The site posed a problem of mixed chemistry: a largely helical surface whose nonpolar side chains needed covering, bordered by polar and charged groups that are costly to bury without a partner. It belongs to a glutaredoxin domain-containing protein from a Clostridiales bacterium, and the binder was a nanobody. All structures and binding outcomes here were computed, and none was measured.

Target sequence: MKINIEKAVDITNTCLCCNTIKEIEEKLKEYNEKNKTEYTLEIKCFLYTTNDCGICALAKNLIKSQNLKIQVIHAESDQQIEYLRENNVHSFPALEIKAGEKTEFITGSEAGAYIASNMSKFK

Starting nanobody: QVQLQESGGGLVQPGGSLRLSCAASGLVSSIVIVGWFRQAPGKEREFVAMITIKEGITDYADSVKGRFTISRDNGKNTVYLQMDSLKPEDTAVYYCAAAQSFSGYGYGSKKDLSWGQGTQVTVSS

Predicted structure:
């Protein structure tokens, strides 16, 4: 059962400003084991890509072949590049994970690795 | 650090077959995806095939689907590209590349793919 970030924080006794999305997910996993529940955090995911990017090619193909719920955005416009820089993102690909208003980024080969290792999260 | 060594390239007639190998050494437990890319003279390097090491999930460029098969032997830390029904258009230097997972700490860690040195495949009548 998917739950929003506010409920997840409430039931895990975590904090939006103090905890990362990953930390909240880890606490939710602990809550599920203790309470015999199967909650998962509701997220939206975006993969920012650019030209001549081998990791981007691998990630895009995995997303397509596994029908993952990750929106691929080819970062071309000045506005897209500025958004990434404002979020301290300096390399491609960039995987954006949003839970409500909270957003976090994973970049480079680790973005590709994260997608490959966590595919069930994105289905 | 991982090191990747390609082998198995060569000269083959149209319709022929070759099997490329990509042997990994070093911190091989960090590898999560292996891909094959190719670069023909005067062209950009292009994606050919990929495999996820743990799950065994594969994907292919449209131009090679049904003709090329990627596989792995995790016991030998080697990924293979079986290339059948080869065409002159498949002539290129083939590179393997690995995406690695480094640490579980923090987002924003940055590292490019680890690349092999390439192996030449030539398909000529």

Residues are numbered sequentially along each chain, without an antibody numbering scheme. At the start, the binder's Ile33, Phe37, Phe47, Met50 and Leu113 gathered around target Leu58, while CDR3 formed backbone hydrogen bonds with target Ser109. Each variant was made from, and compared with, the best design so far, called the template.

## Variant 1: G108T

After G108T, the binder was predicted to hold the target more loosely than the template did. Gly108 in CDR3 had only grazed target Thr107, and with threonine no reliable pose emerged. The loop may have needed glycine's backbone freedom, but there were no contacts to confirm this. The edit was dropped.

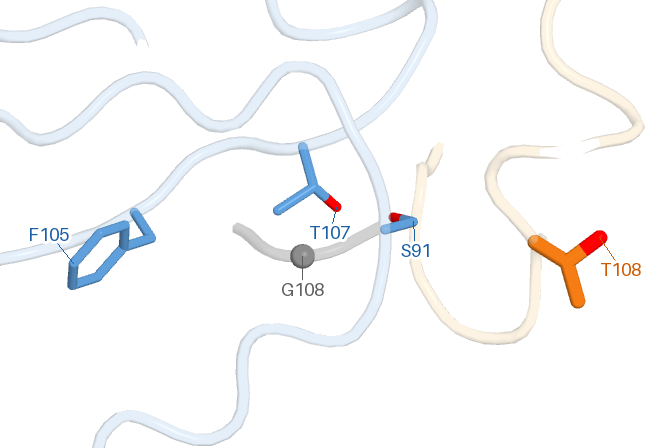
G108T laid onto the earlier pose near target Ser91, Phe105 and Thr107, with the old side chain gray, the new one orange and target residues blue. Throughout, dashed lines are the polar contacts of just the one model drawn; only those that persist from model to model count as bonds in the text.

## Variant 2: D59G+S109H

Binding was modelled for D59G+S109H, and the pair helped. In CDR2, Asp59 had rested against target Asn61 and Ser65, whereas glycine just brushed Asn61. In CDR3, the binder's Ser109 had lain against target Glu110, whereas histidine made only slight contact with target Thr107. Removing a carboxylate from beside the helix may have eased crowding or a desolvation cost, though this variant could not separate the two edits. Both entered the template.

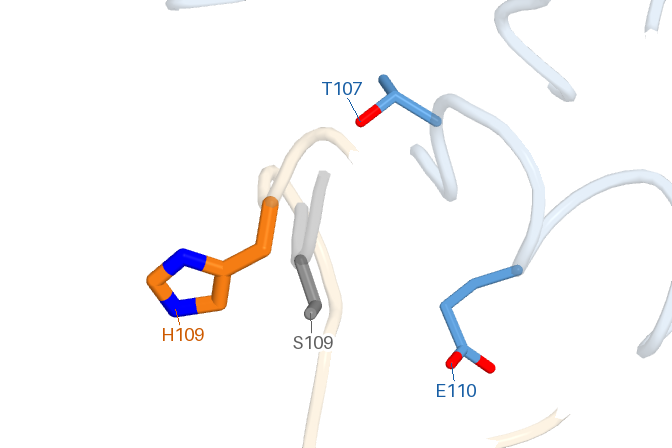
S109H with target Thr107 and Glu110.

## Variant 3: K111N

For K111N, the predicted call was better. Lys111 in CDR3 had made a backbone-to-backbone hydrogen bond with target Ser109. Asparagine settled against target Ser91 instead, and binder Met50 lost its contact with target Leu58. A short, neutral amide plausibly suited the polar loop at Ser91 better than a long cation. The edit was kept.

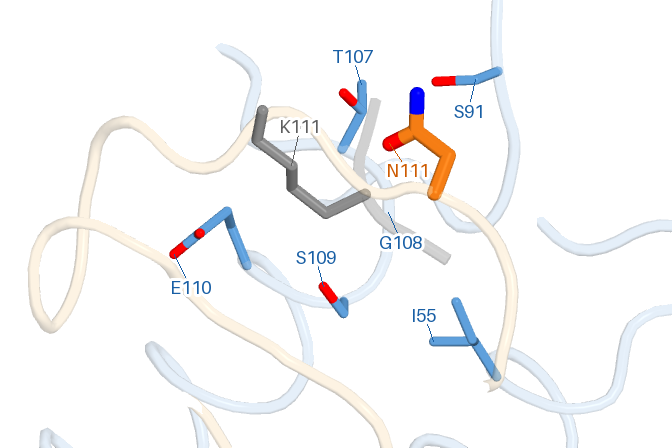
K111N among target residues including Ile55, Ser91 and Ser109.

## Variant 4: S101K

With S101K, the modelled grip was tighter than the template's. Ser101 in CDR3 had hydrogen-bonded to target Glu110, while lysine only skimmed that residue and target Ser109. Elsewhere, binder Ile57 reached target Ala116, binder Ala99 met target Ile55, and the backbone of binder Phe102 bonded to target Ser109. Binder Glu44 moved away from the like charge of target Asp52, although binder Phe37 and Lys110 lost contacts with target Gly54 and Ser109, respectively.

No salt bridge to the lysine appeared, so the benefit may have come from this resettling or from longer-range attraction to Glu110. The edit was carried forward.

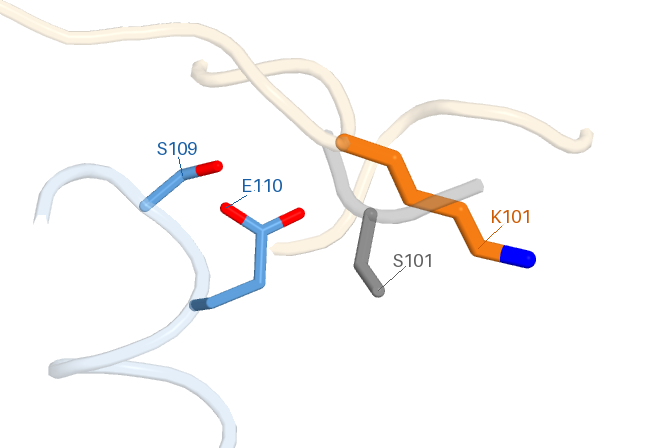
S101K with target Ser109 and Glu110.

## Variant 5: D112K

D112K hurt predicted binding badly. Asp112 in CDR3 had packed against target Ile55 and hydrogen-bonded to the backbone of target Gly54 and Ile55. Lysine scarcely reached Gly54, and the binder took a different pose. Backbone NH groups at the start of a helix welcome a carboxylate, so the aspartate probably served as a cap that lysine could not replace. Asp112 stayed.

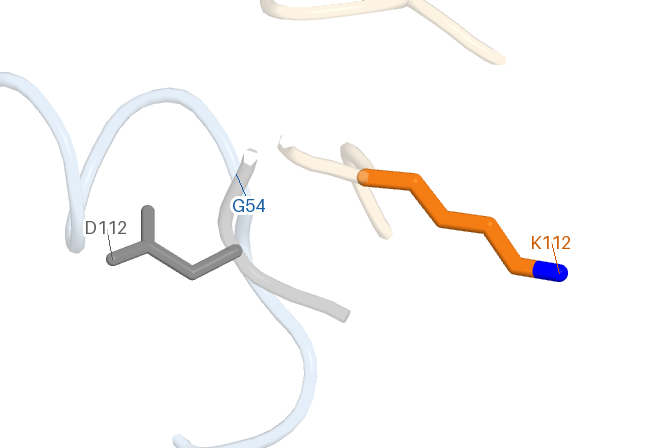
D112K near target Gly54, with the old binder laid onto the new pose.

## Variant 6: G59D

For G59D, the computed verdict was far worse. The restored aspartate pressed on target Asn61 and Ser65, which glycine had only brushed. Binder Met50 regained target Leu58, but binder Phe37 lost target Ala57, binder Glu55 lost target Ala116, and binder Phe102 lost its backbone bond to target Ser109.

The side chain seemed to disturb the seating of the whole interface. This reversal suggested that D59G had contributed to the earlier paired gain, though the template had changed since. Gly59 remained.

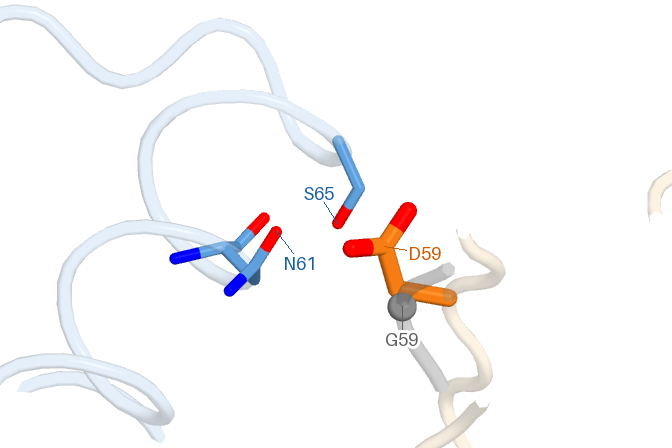
G59D with target Asn61 and Ser65.

## Variant 7: T58A

After T58A, the binder was expected to hold on about as tightly as the template. Thr58 in CDR2 had made a backbone hydrogen bond to target Ser65, and alanine was left in marginal contact with target Ser65 and Gln66. Neither that bond nor the threonine side chain appeared to matter much. The edit was not adopted.

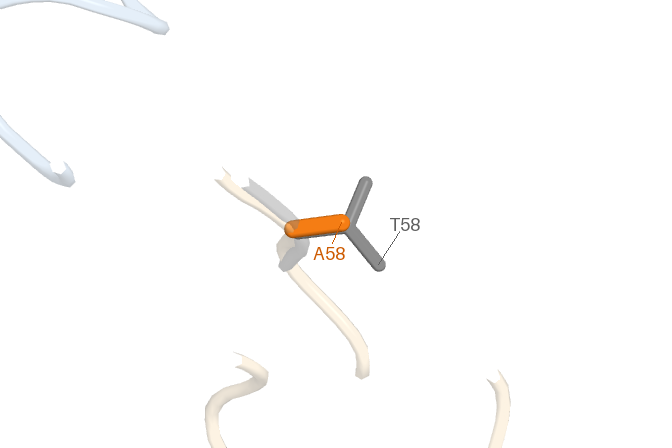
T58A, with no target residue close enough to be drawn.

## Variant 8: V32P

Modelling showed V32P to be very harmful to binding. Val32 in CDR1 had only grazed target Ser109, and proline kept no consistent contact. The pose shifted: binder Leu113 gained target Leu58, but binder Glu55 and Ile57 left target Ala116, and the salt bridge from binder Asp62 to target Lys64 broke. Since valine touched so little, proline's constrained backbone probably acted through the shape of the loop. The template was unchanged.

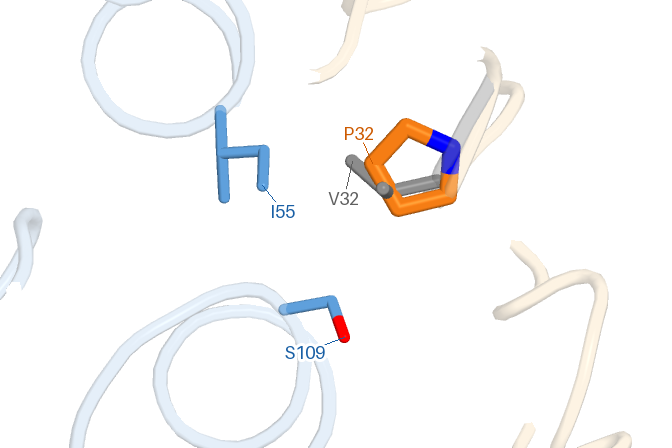
V32P near target Ile55 and Ser109, with the old binder laid onto the new pose.

## Variant 9: G35R+G59V

G35R+G59V drew a prediction of far worse binding. Gly35 in CDR1 had lain lightly against target Leu58, and Gly59 against target Asn61 and Ser65. In a different pose, Arg35 hydrogen-bonded to target Ser109 and formed a salt bridge with target Glu110, while Val59 packed against target Gly54, Ile55 and Leu58.

These contacts looked attractive but came at the expense of the original arrangement, perhaps because it had no room for the added bulk. Neither edit could be blamed alone, and both were discarded.

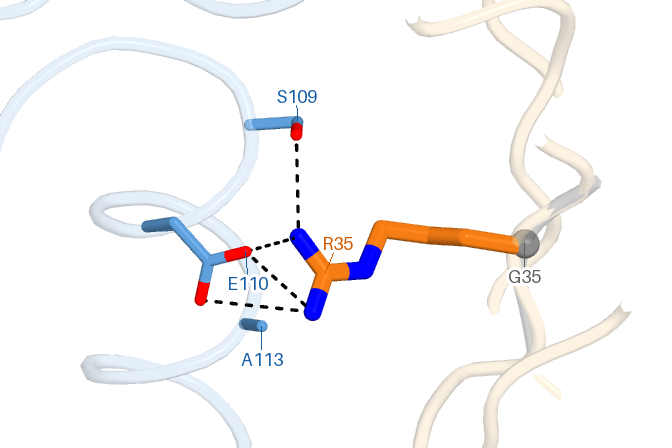
G35R near target Ser109, Glu110 and Ala113, with the old binder laid onto the new pose.

## Variant 10: F102Y

Following F102Y, the predicted hold was much looser than the template's. Phe102 in CDR3 had packed against target Glu110 and made backbone hydrogen bonds to it and to target Ser109. In the shifted pose, tyrosine just reached target Asp52. Binder Ser103 lost its backbone bond to target Ser109, and binder Glu55 and Ile57 lost target Ala116. The added hydroxyl may have lacked room or a partner, though the contacts did not show which. Phe102 was retained.

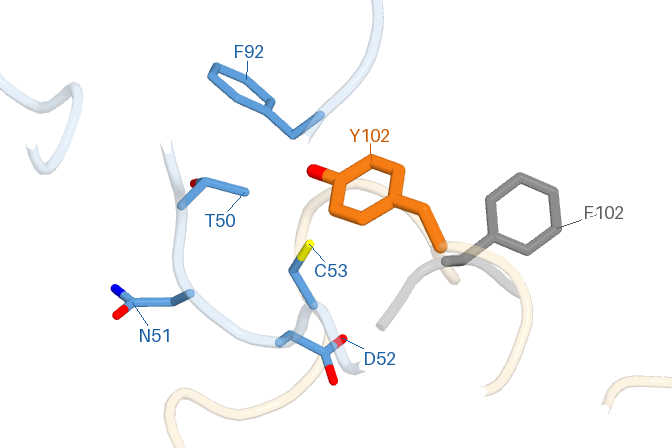
F102Y near target residues including Asp52, Cys53 and Phe92, with the old binder laid onto the new pose.

## Variant 11: S103Y

S103Y was evaluated and greatly weakened predicted binding. Ser103 in CDR3 had been tied to target Ser109 by backbone hydrogen bonding, whereas tyrosine found no lasting contact. As the pose shifted, binder Leu113 gained target Leu58, but binder Ile33 left target Gly112, and binder Thr52 and Glu55 left target Ala116. A large ring probably could not fit where the backbones approached so closely. The edit was set aside.

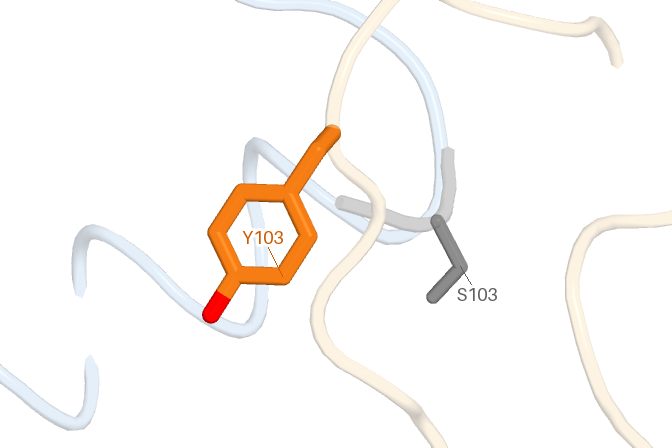
S103Y, with the old binder laid onto the new pose and no target residue near enough to draw.

## Variant 12: G59L

The modelled call on G59L was far worse. Glycine had brushed target Asn61 and Ser65, while leucine lay against target Leu62, Gln66 and Met119. Binder Met50 and Ile57 lost Leu62 and Gln66, respectively, and binder Phe37 lost target Ala57. Leucine thus seemed to displace its neighbours. With both a charged and a nonpolar replacement faring poorly, the likely requirement was glycine's small size or flexibility. Gly59 stayed.

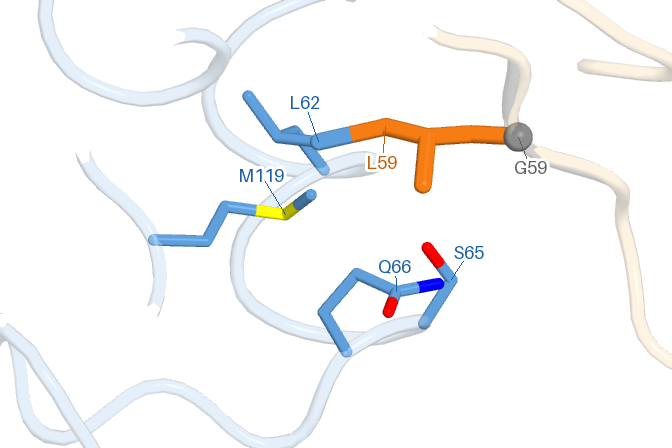
G59L near target Leu62, Ser65, Gln66 and Met119, with the old binder laid onto the new pose.

## Variant 13: A99L

After A99L, the binder was predicted to hold on more tightly than the template. Ala99 in CDR3 had packed only against target Ile55, and leucine extended this to target Ser109 and Gly112. The pose shifted, moving binder Ile33 from target Gly112 to Ala116, which binder Thr52 and Glu55 left. Binder Phe37 gained target Gly54, and binder Phe47 gained target Ala57. Leucine probably filled space left open beside the target's glycine. The edit joined the template.

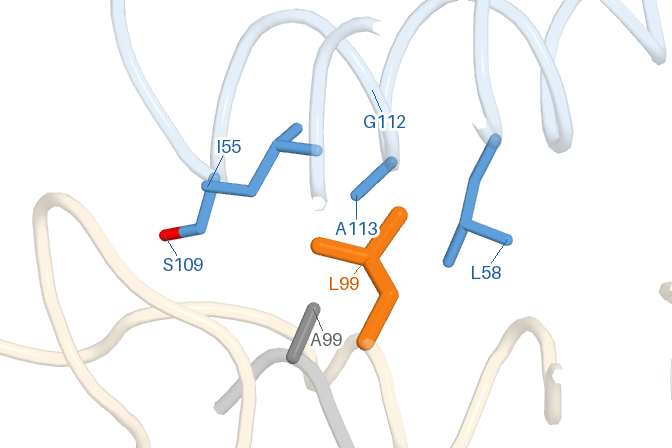
A99L with target Ile55, Leu58, Ser109, Gly112 and Ala113.

## Variant 14: L99W

In the model, L99W hurt binding severely. Leucine had fitted against target Ile55, Ser109 and Gly112, but tryptophan gave no dependable pose from which to read contacts. A space that suited leucine better than alanine was presumably too small for a rigid indole. Leu99 was kept.

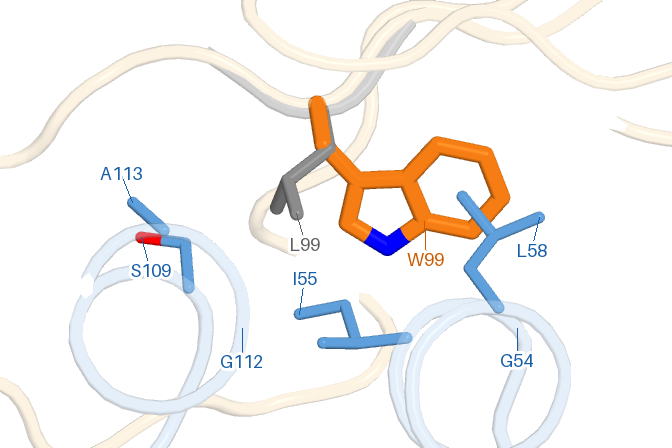
L99W laid onto the earlier pose, near target residues including Ile55, Leu58, Ser109 and Gly112.

## Variant 15: V32W

For V32W, the predicted outcome was far worse. Val32 had been in faint contact with target Ala113 and Ala116. Tryptophan packed against target Ser117, but binder His109 and Lys110 lost their backbone hydrogen bonds to target Ser109. As with proline, a change at this lightly engaged position cost contacts elsewhere, suggesting that valine helped the loops sit correctly. The edit was dropped.

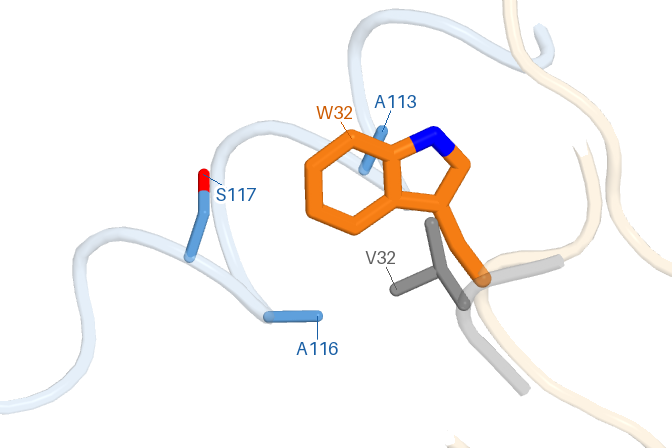
V32W with target Ala113, Ala116 and Ser117.

## The resulting design

The best design overall was variant 13, carrying D59G+A99L+S101K+S109H+K111N. It was predicted to bind far better than the starting nanobody, with a confidently modelled interface.

Final nanobody: QVQLQESGGGLVQPGGSLRLSCAASGLVSSIVIVGWFRQAPGKEREFVAMITIKEGITGYADSVKGRFTISRDNGKNTVYLQMDSLKPEDTAVYYCAALQKFSGYGYGHKNDLSWGQGTQVTVSS

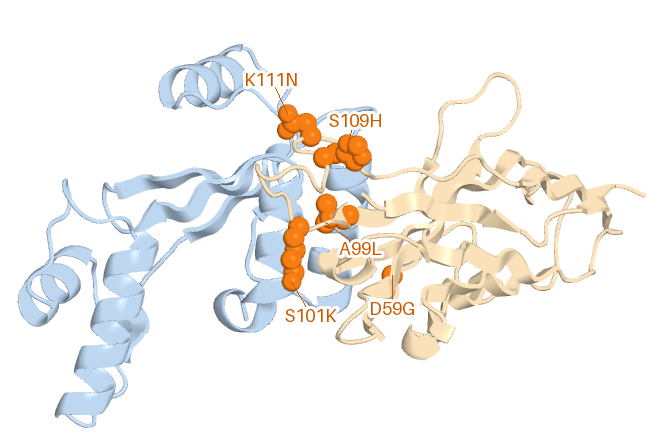
The whole final complex, with the target pale blue, the binder pale orange and the side chains that differ from the start as orange spheres.

## What the target wanted

The predictions favored a nonpolar cover over target Leu58 and its neighbours, supplied by binder Ile33, Phe37, Phe47, Met50 and Leu113, with binder Ile57 against target Gln66 and Met119. Binder position 99 did best with a medium aliphatic side chain, reaching target Ile55 and Gly112.

The polar parts of the site favored well-placed partners: the backbone of binder His109 and Lys110 for target Ser109, binder Asn111 for target Ser91, and binder Asp62 for target Lys64. The binder also fared better with aspartate than lysine at 112, lysine than serine at 101, and phenylalanine than tyrosine at 102.

On the binder, the predictions argued against replacing Gly59, putting threonine at 108, placing large aromatics at 99 or 103, and exchanging Val32 for proline or tryptophan. New contacts were no guarantee of a predicted gain, particularly when they came with the loss of backbone bonds to target Ser109.